Client: The target is a bacterial DUF1905 domain-containing protein.

Target sequence: MVFTFTAPLWLWNGKGAWHFVTLPQDESSIIRMAVPRRGWGSVRVKARVGEAVWSTSIFPDSKAGAYLLPVKAEIRNAEGLAVGEPVTVTLSLDL

Starting nanobody, with each chain numbered sequentially: QVQLVESGGGMVQPGGSLRLSCAASGFFPFQYLTSWVRRAPGKGPEWVSSIISDGATRLYADSVKGRFTISRDNAKNTLYLQMNSLKPEDTALYYCAKHTSRKRHRKQDWGQGTQVTVSS

Predicted starting complex, target first:
Amino acid sequence: MVFTFTAPLWLWNGKGAWHFVTLPQDESSIIRMAVPRRGWGSVRVKARVGEAVWSTSIFPDSKAGAYLLPVKAEIRNAEGLAVGEPVTVTLSLDL
Amino acid sequence: QVQLVESGGGMVQPGGSLRLSCAASGFFPFQYLTSWVRRAPGKGPEWVSSIISDGATRLYADSVKGRFTISRDNAKNTLYLQMNSLKPEDTALYYCAKHTSRKRHRKQDWGQGTQVTVSS
């Protein structure tokens, strides 16, 4: 499964200064349906933003009803991303 | 009430084609994410294809991309799956599914399925 979306980069106000983009609702529903309900519910993905490509996991957020993609500092610095900025992400999942 | 009825399955030779239909009632498919899912013998459910609720974006599993085409006829409330270049690996029970748009509601509505068998 490969798809592209645009979402604002946001800062989680808990510990650790985590930065996320929220996946769209429809794609989140497809992933939730297609992934076995085991463990913490995280899903391995390959992500691309601009020229940056990296492997990470997306995490379900029951409050949002969607998955969250963490965007680490290395990627934010390389692509010049700022909180509140729309970010275009391509995700590749093995579904 | 919500109902989904799949049809169009059957036996075909490798390389053959089938068109599956999913007749929907109790909802309008154009308002929801709708999907085809398959279950091969002894395996769990495998996502095949979806039409996103925007009505234009279609997504495919890598295993079927380029061979299968999902479509929808809004006037008939019917979802379709055109399957070309069928392989033995495509043998499965095929279901259509309606996804809820509610954030905390993860219920999915399923049909009974239609059998596709690809063999020599």
């Amino acid at each position: 499964m490969v798809f592209t979306f645009t979402a604002p980069l946001w800062l989680w106000n808990g510990k650790g200064a985590w930065h996320f983009v929220t996946l769209p609702q429809d794609e989140s529903s497809i992933i939730r349906m297609a992934v076995p309900r085991r463990g913490w519910g995280s899903v391995r993905v390959k992500a691309r933003v601009g020229e940056a490509v990296w492997s990470t996991s997306i995490f379900p957020d029951s409050k949002a009803g969607a998955y969250l993609l963490p965007v680490k500092a290395e990627i934010r610095n390389a692509e010049g991303l700022a909180v509140g900025e729309p970010v275009t992400v391509t995700l590749s999942l093995d579904l | 009430q919500v109902q989904l009825v799949e049809s169009g399955g059957g036996m075909v030779q490798p390389g053959g084609s089938l068109r599956l239909s999913c007749a929907a009632s109790g909802f309008f498919p154009f308002q929801y994410l709708t999907s085809w899912v398959r279950r091969a013998p002894g395996k769990g459910p495998e996502w095949v294809s979806s039409i996103i609720s925007d009505g234009a974006t279609r997504l495919y599993a890598d295993s079927v991309k380029g061979r299968f085409t999902i479509s929808r006829d809004n006037a008939k409330n019917t979802l379709y799956l055109q399957m070309n270049s069928l392989k033995p690996e495509d043998t499965a029970l095929y279901y259509c599914a309606k996804h809820t748009s509610r954030k905390r509601h993860r219920k999915q509505d399923w049909g009974q399925g239609t059998q596709v068998t690809v063999s020599s």

Consultant: Every structure and every effect on binding discussed here is computed rather than measured.

Client: What does I52->H + L59->A + R104->Q do to the binder?

Consultant: I52 rests on target D26, L59 grazes target M1, V2, F3, E27 and I30, and R104 skims target S62. The variant is predicted to bind worse than the start. It has no reliable pose, and no single replacement can be blamed.

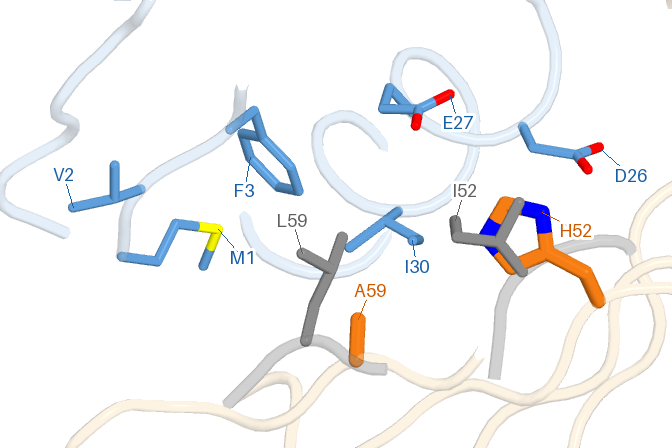
I52->H + L59->A near target M1, D26 and I30, with old side chains gray, new ones orange and target residues blue. These views use one predicted model apiece and draw its polar contacts as dashes; the discussion ignores those that don't recur across predictions.

Client: And R104->D alone?

Consultant: This CDR3 arginine only brushes target S62. The calculation disfavors the replacement. Charge reversal may matter, but there is no dependable pose to show how.

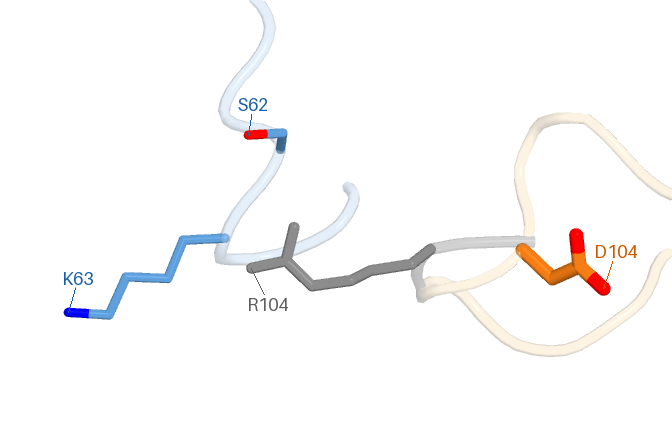
R104->D beside target S62 and K63.

Client: What about S35->R?

Consultant: S35, in CDR1, just reaches target M33. Predicted binding is worse. The complex is uncertain, though a long, charged side chain plausibly fits badly beside methionine.

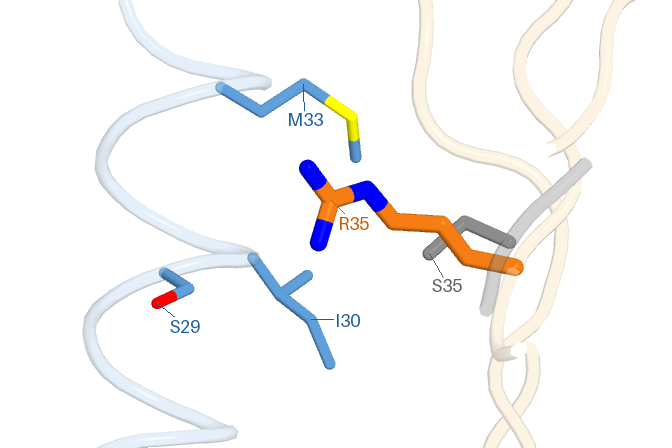
S35->R overlaid on the earlier pose, with target S29, I30 and M33.

Client: How does L33->W fare?

Consultant: Binder L33 lies against target D26 and I30. Tryptophan is disfavored. No trustworthy pose emerges, so crowding by the large ring is only a guess.

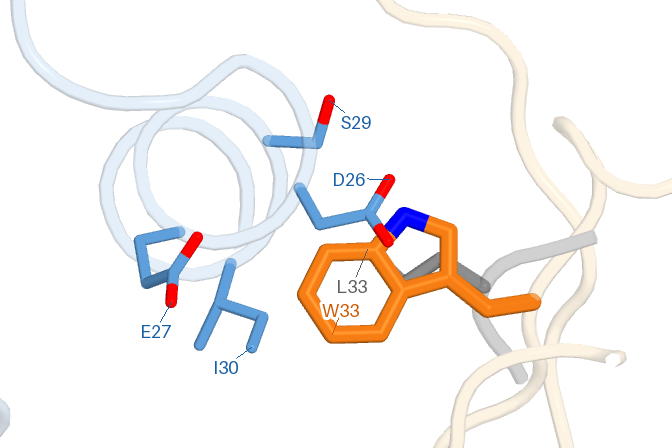
L33->W overlaid on the earlier pose, near target D26 and I30.

Client: And L33->V?

Consultant: That shortens the same leucine facing target D26 and I30. It is predicted to bind better and becomes the best design so far. Valine keeps both contacts, while binder H99 gains hydrogen bonds to target S29 and contact with I30. The smaller side chain may let CDR3 settle closer.

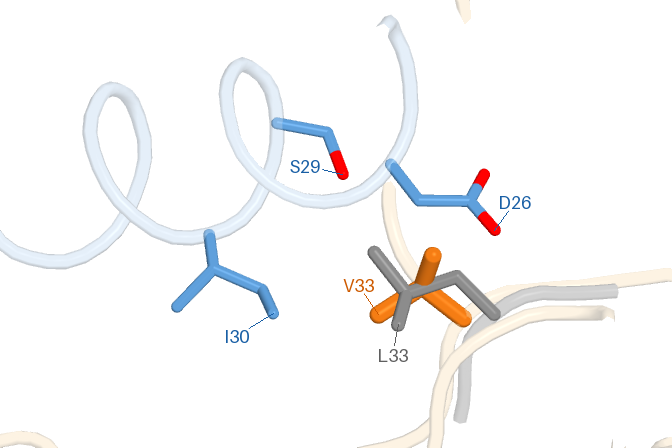
L33->V with target D26, S29 and I30.

Client: On that background, what about Y32->K + G55->R + Q108->W?

Consultant: None of the old residues touches the target consistently. The calculation favors the variant, and all three replacements carry forward. W108 covers target S29, I30 and M33, K32 grazes target D26, and R55 has no steady partner. The binder shifts, gaining packing through I52 and L59 but losing hydrogen bonds from S53 and H99. Burying nonpolar surface under tryptophan probably helps, although this variant cannot apportion credit.

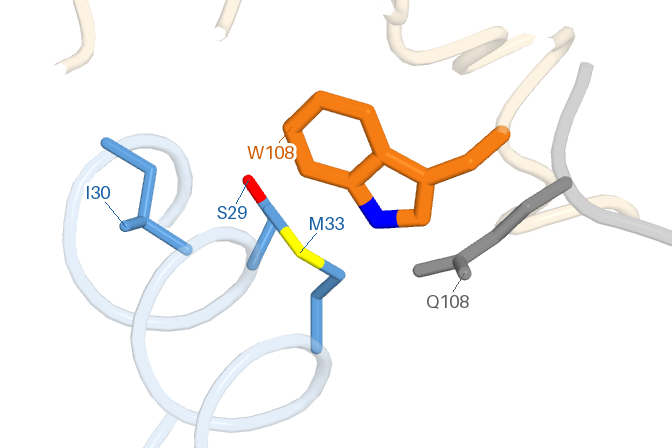
Q108->W with target S29, I30 and M33.

Client: What happens with K32->N + V33->H + W108->Y?

Consultant: K32 brushes target D26, V33 meets target D26 and I30, and W108 spans target S29, I30 and M33. This is predicted to bind worse than the best design so far. H33 hydrogen-bonds to target D26 and Y108 to the backbone of target S29, but the tyrosine packs only against M33. The new bonds may not repay the lost coverage.

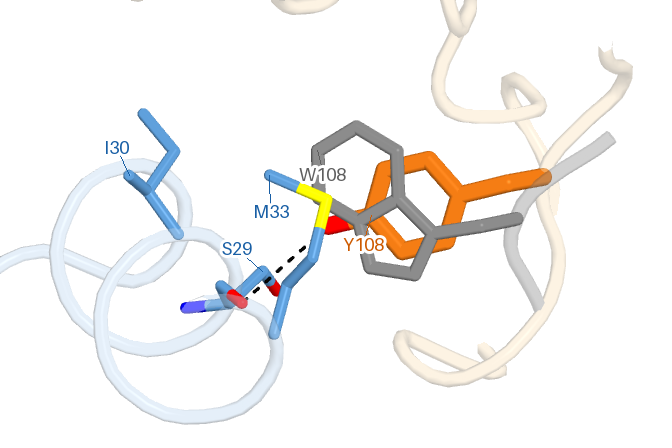
W108->Y beside target S29, I30 and M33.

Client: And H99->I?

Consultant: H99 leans on target S29. Predicted binding is about unchanged, so histidine stays. Isoleucine hardly reaches that serine, while binder R106 gains a salt bridge to target D26, perhaps offsetting the loss.

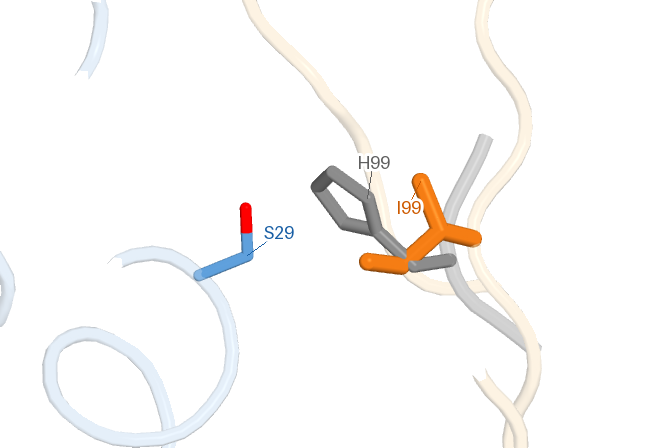
H99->I next to target S29.

Client: What about H99->Q?

Consultant: Again the histidine resting on target S29 goes. This variant is favored and becomes the best design so far. Q99 hydrogen-bonds to that serine, suggesting that a flexible amide suits its hydroxyl. Binder R104 also gains packing and a backbone hydrogen bond at target K63, and binder R106 reaches target Q25.

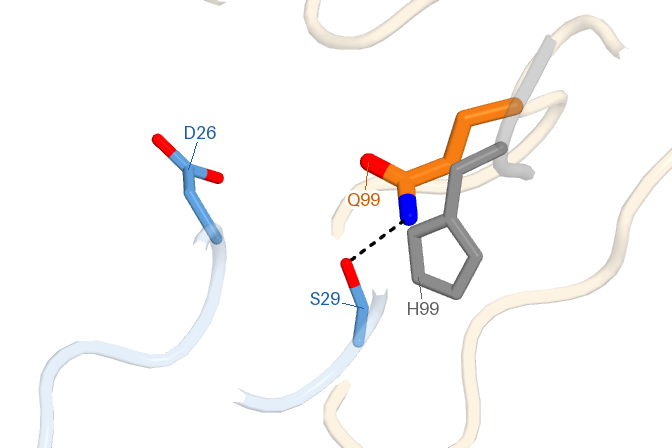
H99->Q with target D26 and S29.

Client: How about W108->K?

Consultant: The tryptophan lies across target S29, I30 and M33. With lysine, the design is predicted to bind far worse. K108 finds no lasting contact, the pose moves, and binder Q99 and R104 lose their hydrogen bonds. A charged chain seems a poor cover for this largely nonpolar patch.

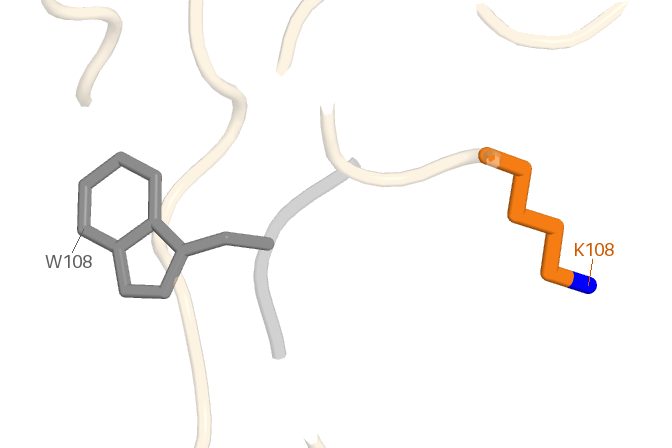
W108->K, with the old binder overlaid on the new pose.

Client: And W108->L?

Consultant: The same contacts with target S29, I30 and M33 are at stake. The calculation strongly disfavors leucine. It retains only M33, and binder R106 loses its salt bridge to target D26. Hydrophobicity without the ring's breadth appears insufficient.

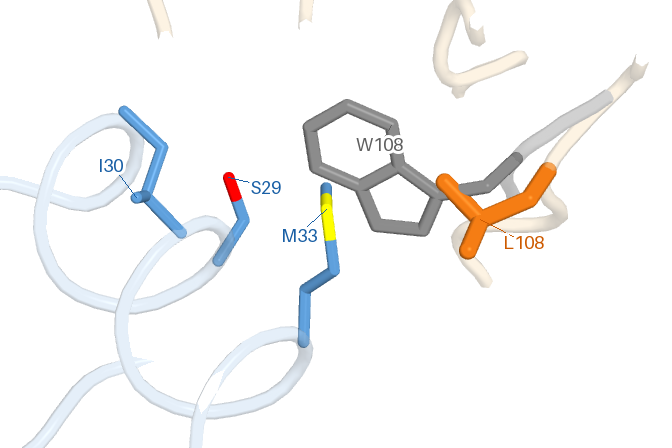
W108->L near target S29, I30 and M33.

Client: What does W108->Q do?

Consultant: It restores the starting residue in place of the ring over target S29, I30 and M33. Predicted binding worsens. Glutamine makes no persistent contact, and the binder shifts. This isolated reversal supports a contribution from tryptophan itself in the earlier triple replacement.

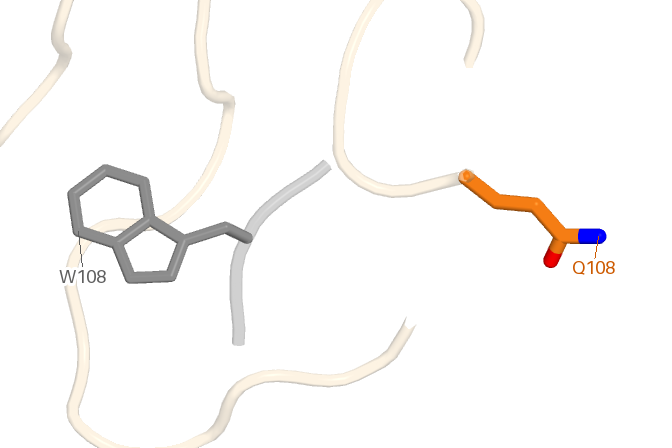
W108->Q, with the old binder superposed on the new pose.

Client: What about S50->T?

Consultant: S50, in CDR2, sits against target I30. Threonine is disfavored. It touches the same residue, so the contacts do not explain the result.

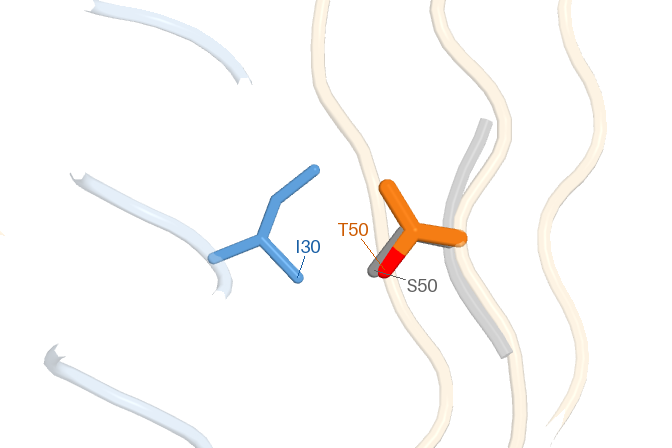
S50->T beside target I30.

Client: And L59->K?

Consultant: L59 rests against target M1. The variant is predicted to bind far worse. Lysine hydrogen-bonds to the backbone of target V2 and meets F3 and I30, but binder K32 loses its salt bridge to target D26, and binder W47 leaves target L95. A charge among nonpolar residues may be costly and unsettle other contacts.

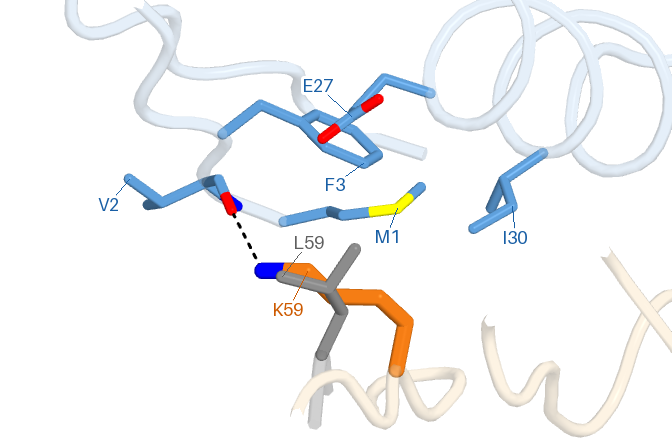
L59->K among target M1, V2, F3, E27 and I30.

Client: How does K32->N + R55->K + W108->F compare?

Consultant: In the best design so far, K32 forms a salt bridge with target D26, R55 with target D26 and E27, and W108 covers target S29, I30 and M33. The combination is strongly disfavored. N32 only hydrogen-bonds to D26, K55 pairs only with E27, and F108 misses I30. Weaker charge pairing and the smaller ring could both contribute.

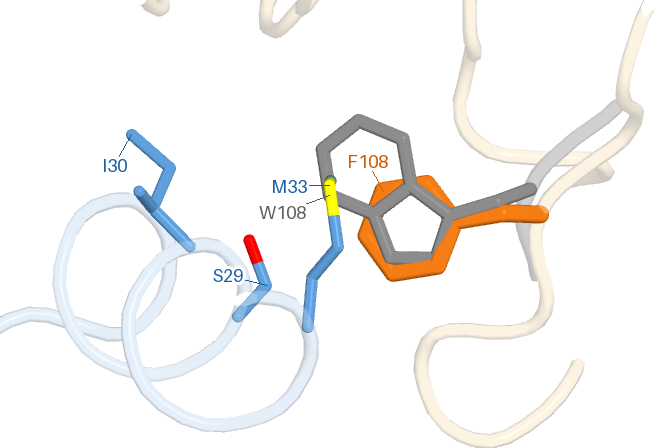
W108->F with target S29, I30 and M33.

Client: What about Q99->Y + R106->H + W108->V?

Consultant: Q99 hydrogen-bonds to target S29, R106 touches target Q25 and pairs with D26, and W108 spans target S29, I30 and M33. Predicted binding is far worse. Y99 and H106 both hydrogen-bond to target R32, while V108 keeps only M33. Those bonds probably cannot make up for the lost salt bridge and packing, though the effects cannot be separated.

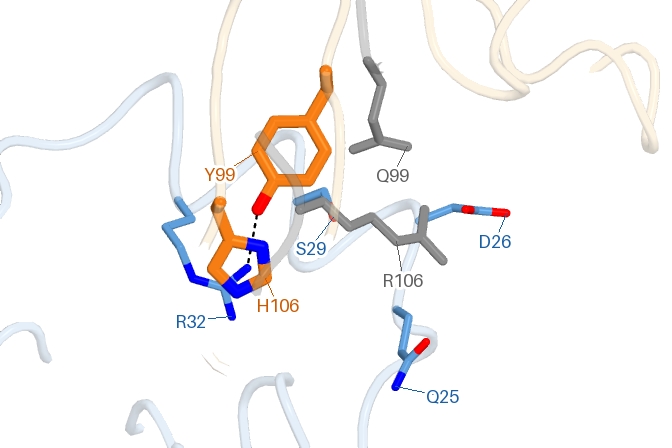
Q99->Y + R106->H near target Q25, D26, S29 and R32.

Client: And K32->Y + Q99->E + R106->S?

Consultant: K32 and R106 both form salt bridges with target D26, and Q99 bonds to target S29. The calculation disfavors this variant. Y32 has no steady contact, S106 merely grazes target R32, and E99 keeps the serine bond but brings negative charge near D26. Trading attraction for repulsion is the likely cost.

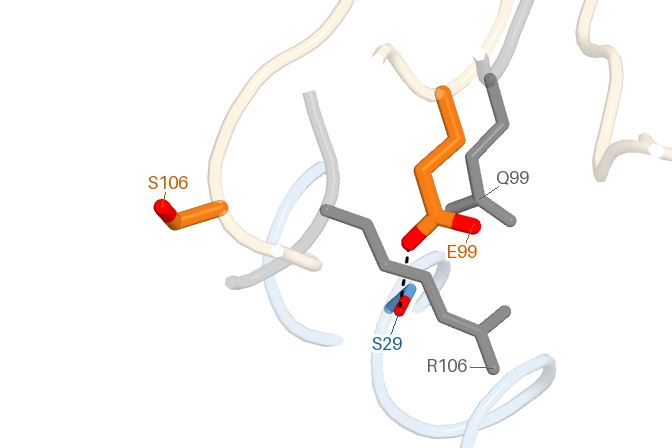
Q99->E + R106->S near target S29, with the old binder overlaid on the new pose.

Client: Which design is best overall?

Consultant: The one carrying Y32->K + L33->V + G55->R + H99->Q + Q108->W. It is predicted to bind far better than the start, with a confidently modelled interface.

Its sequence: QVQLVESGGGMVQPGGSLRLSCAASGFFPFQKVTSWVRRAPGKGPEWVSSIISDRATRLYADSVKGRFTISRDNAKNTLYLQMNSLKPEDTALYYCAKQTSRKRHRKWDWGQGTQVTVSS

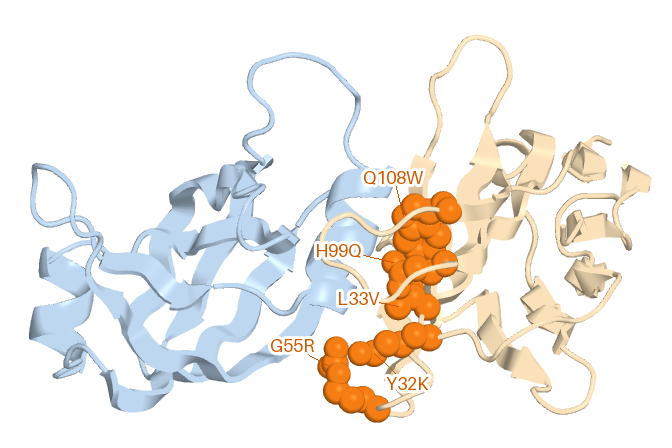
The whole final complex, target pale blue and binder pale orange, with side chains that differ from the start as orange spheres.

Client: So what does this target want from a binder?

Consultant: The predictions favor broad nonpolar cover for the target's helical I30 and M33. Tryptophan at binder position 108 has the clearest support, outranking lysine, leucine and glutamine in single replacements. Binder V37, W47, I52 and W110 complete that surface, with compact valine preferred at 33, serine at 50, and leucine at 59 against target M1.

Around this patch, they favor glutamine at 99 to hydrogen-bond with target S29, and arginine at 104 along the target's K63 loop. Positive binder residues K32, R55 and R106 meet the acidic target D26, with R55 also reaching E27, although their support comes only from combined replacements.

The calculation argues against extra bulk at binder positions 33, 35 and 50, lysine at 59, aspartate at 104, smaller side chains at 108, and probably negative charge near target D26. Variants that gain hydrogen bonds while giving up tryptophan's coverage are consistently predicted to bind worse.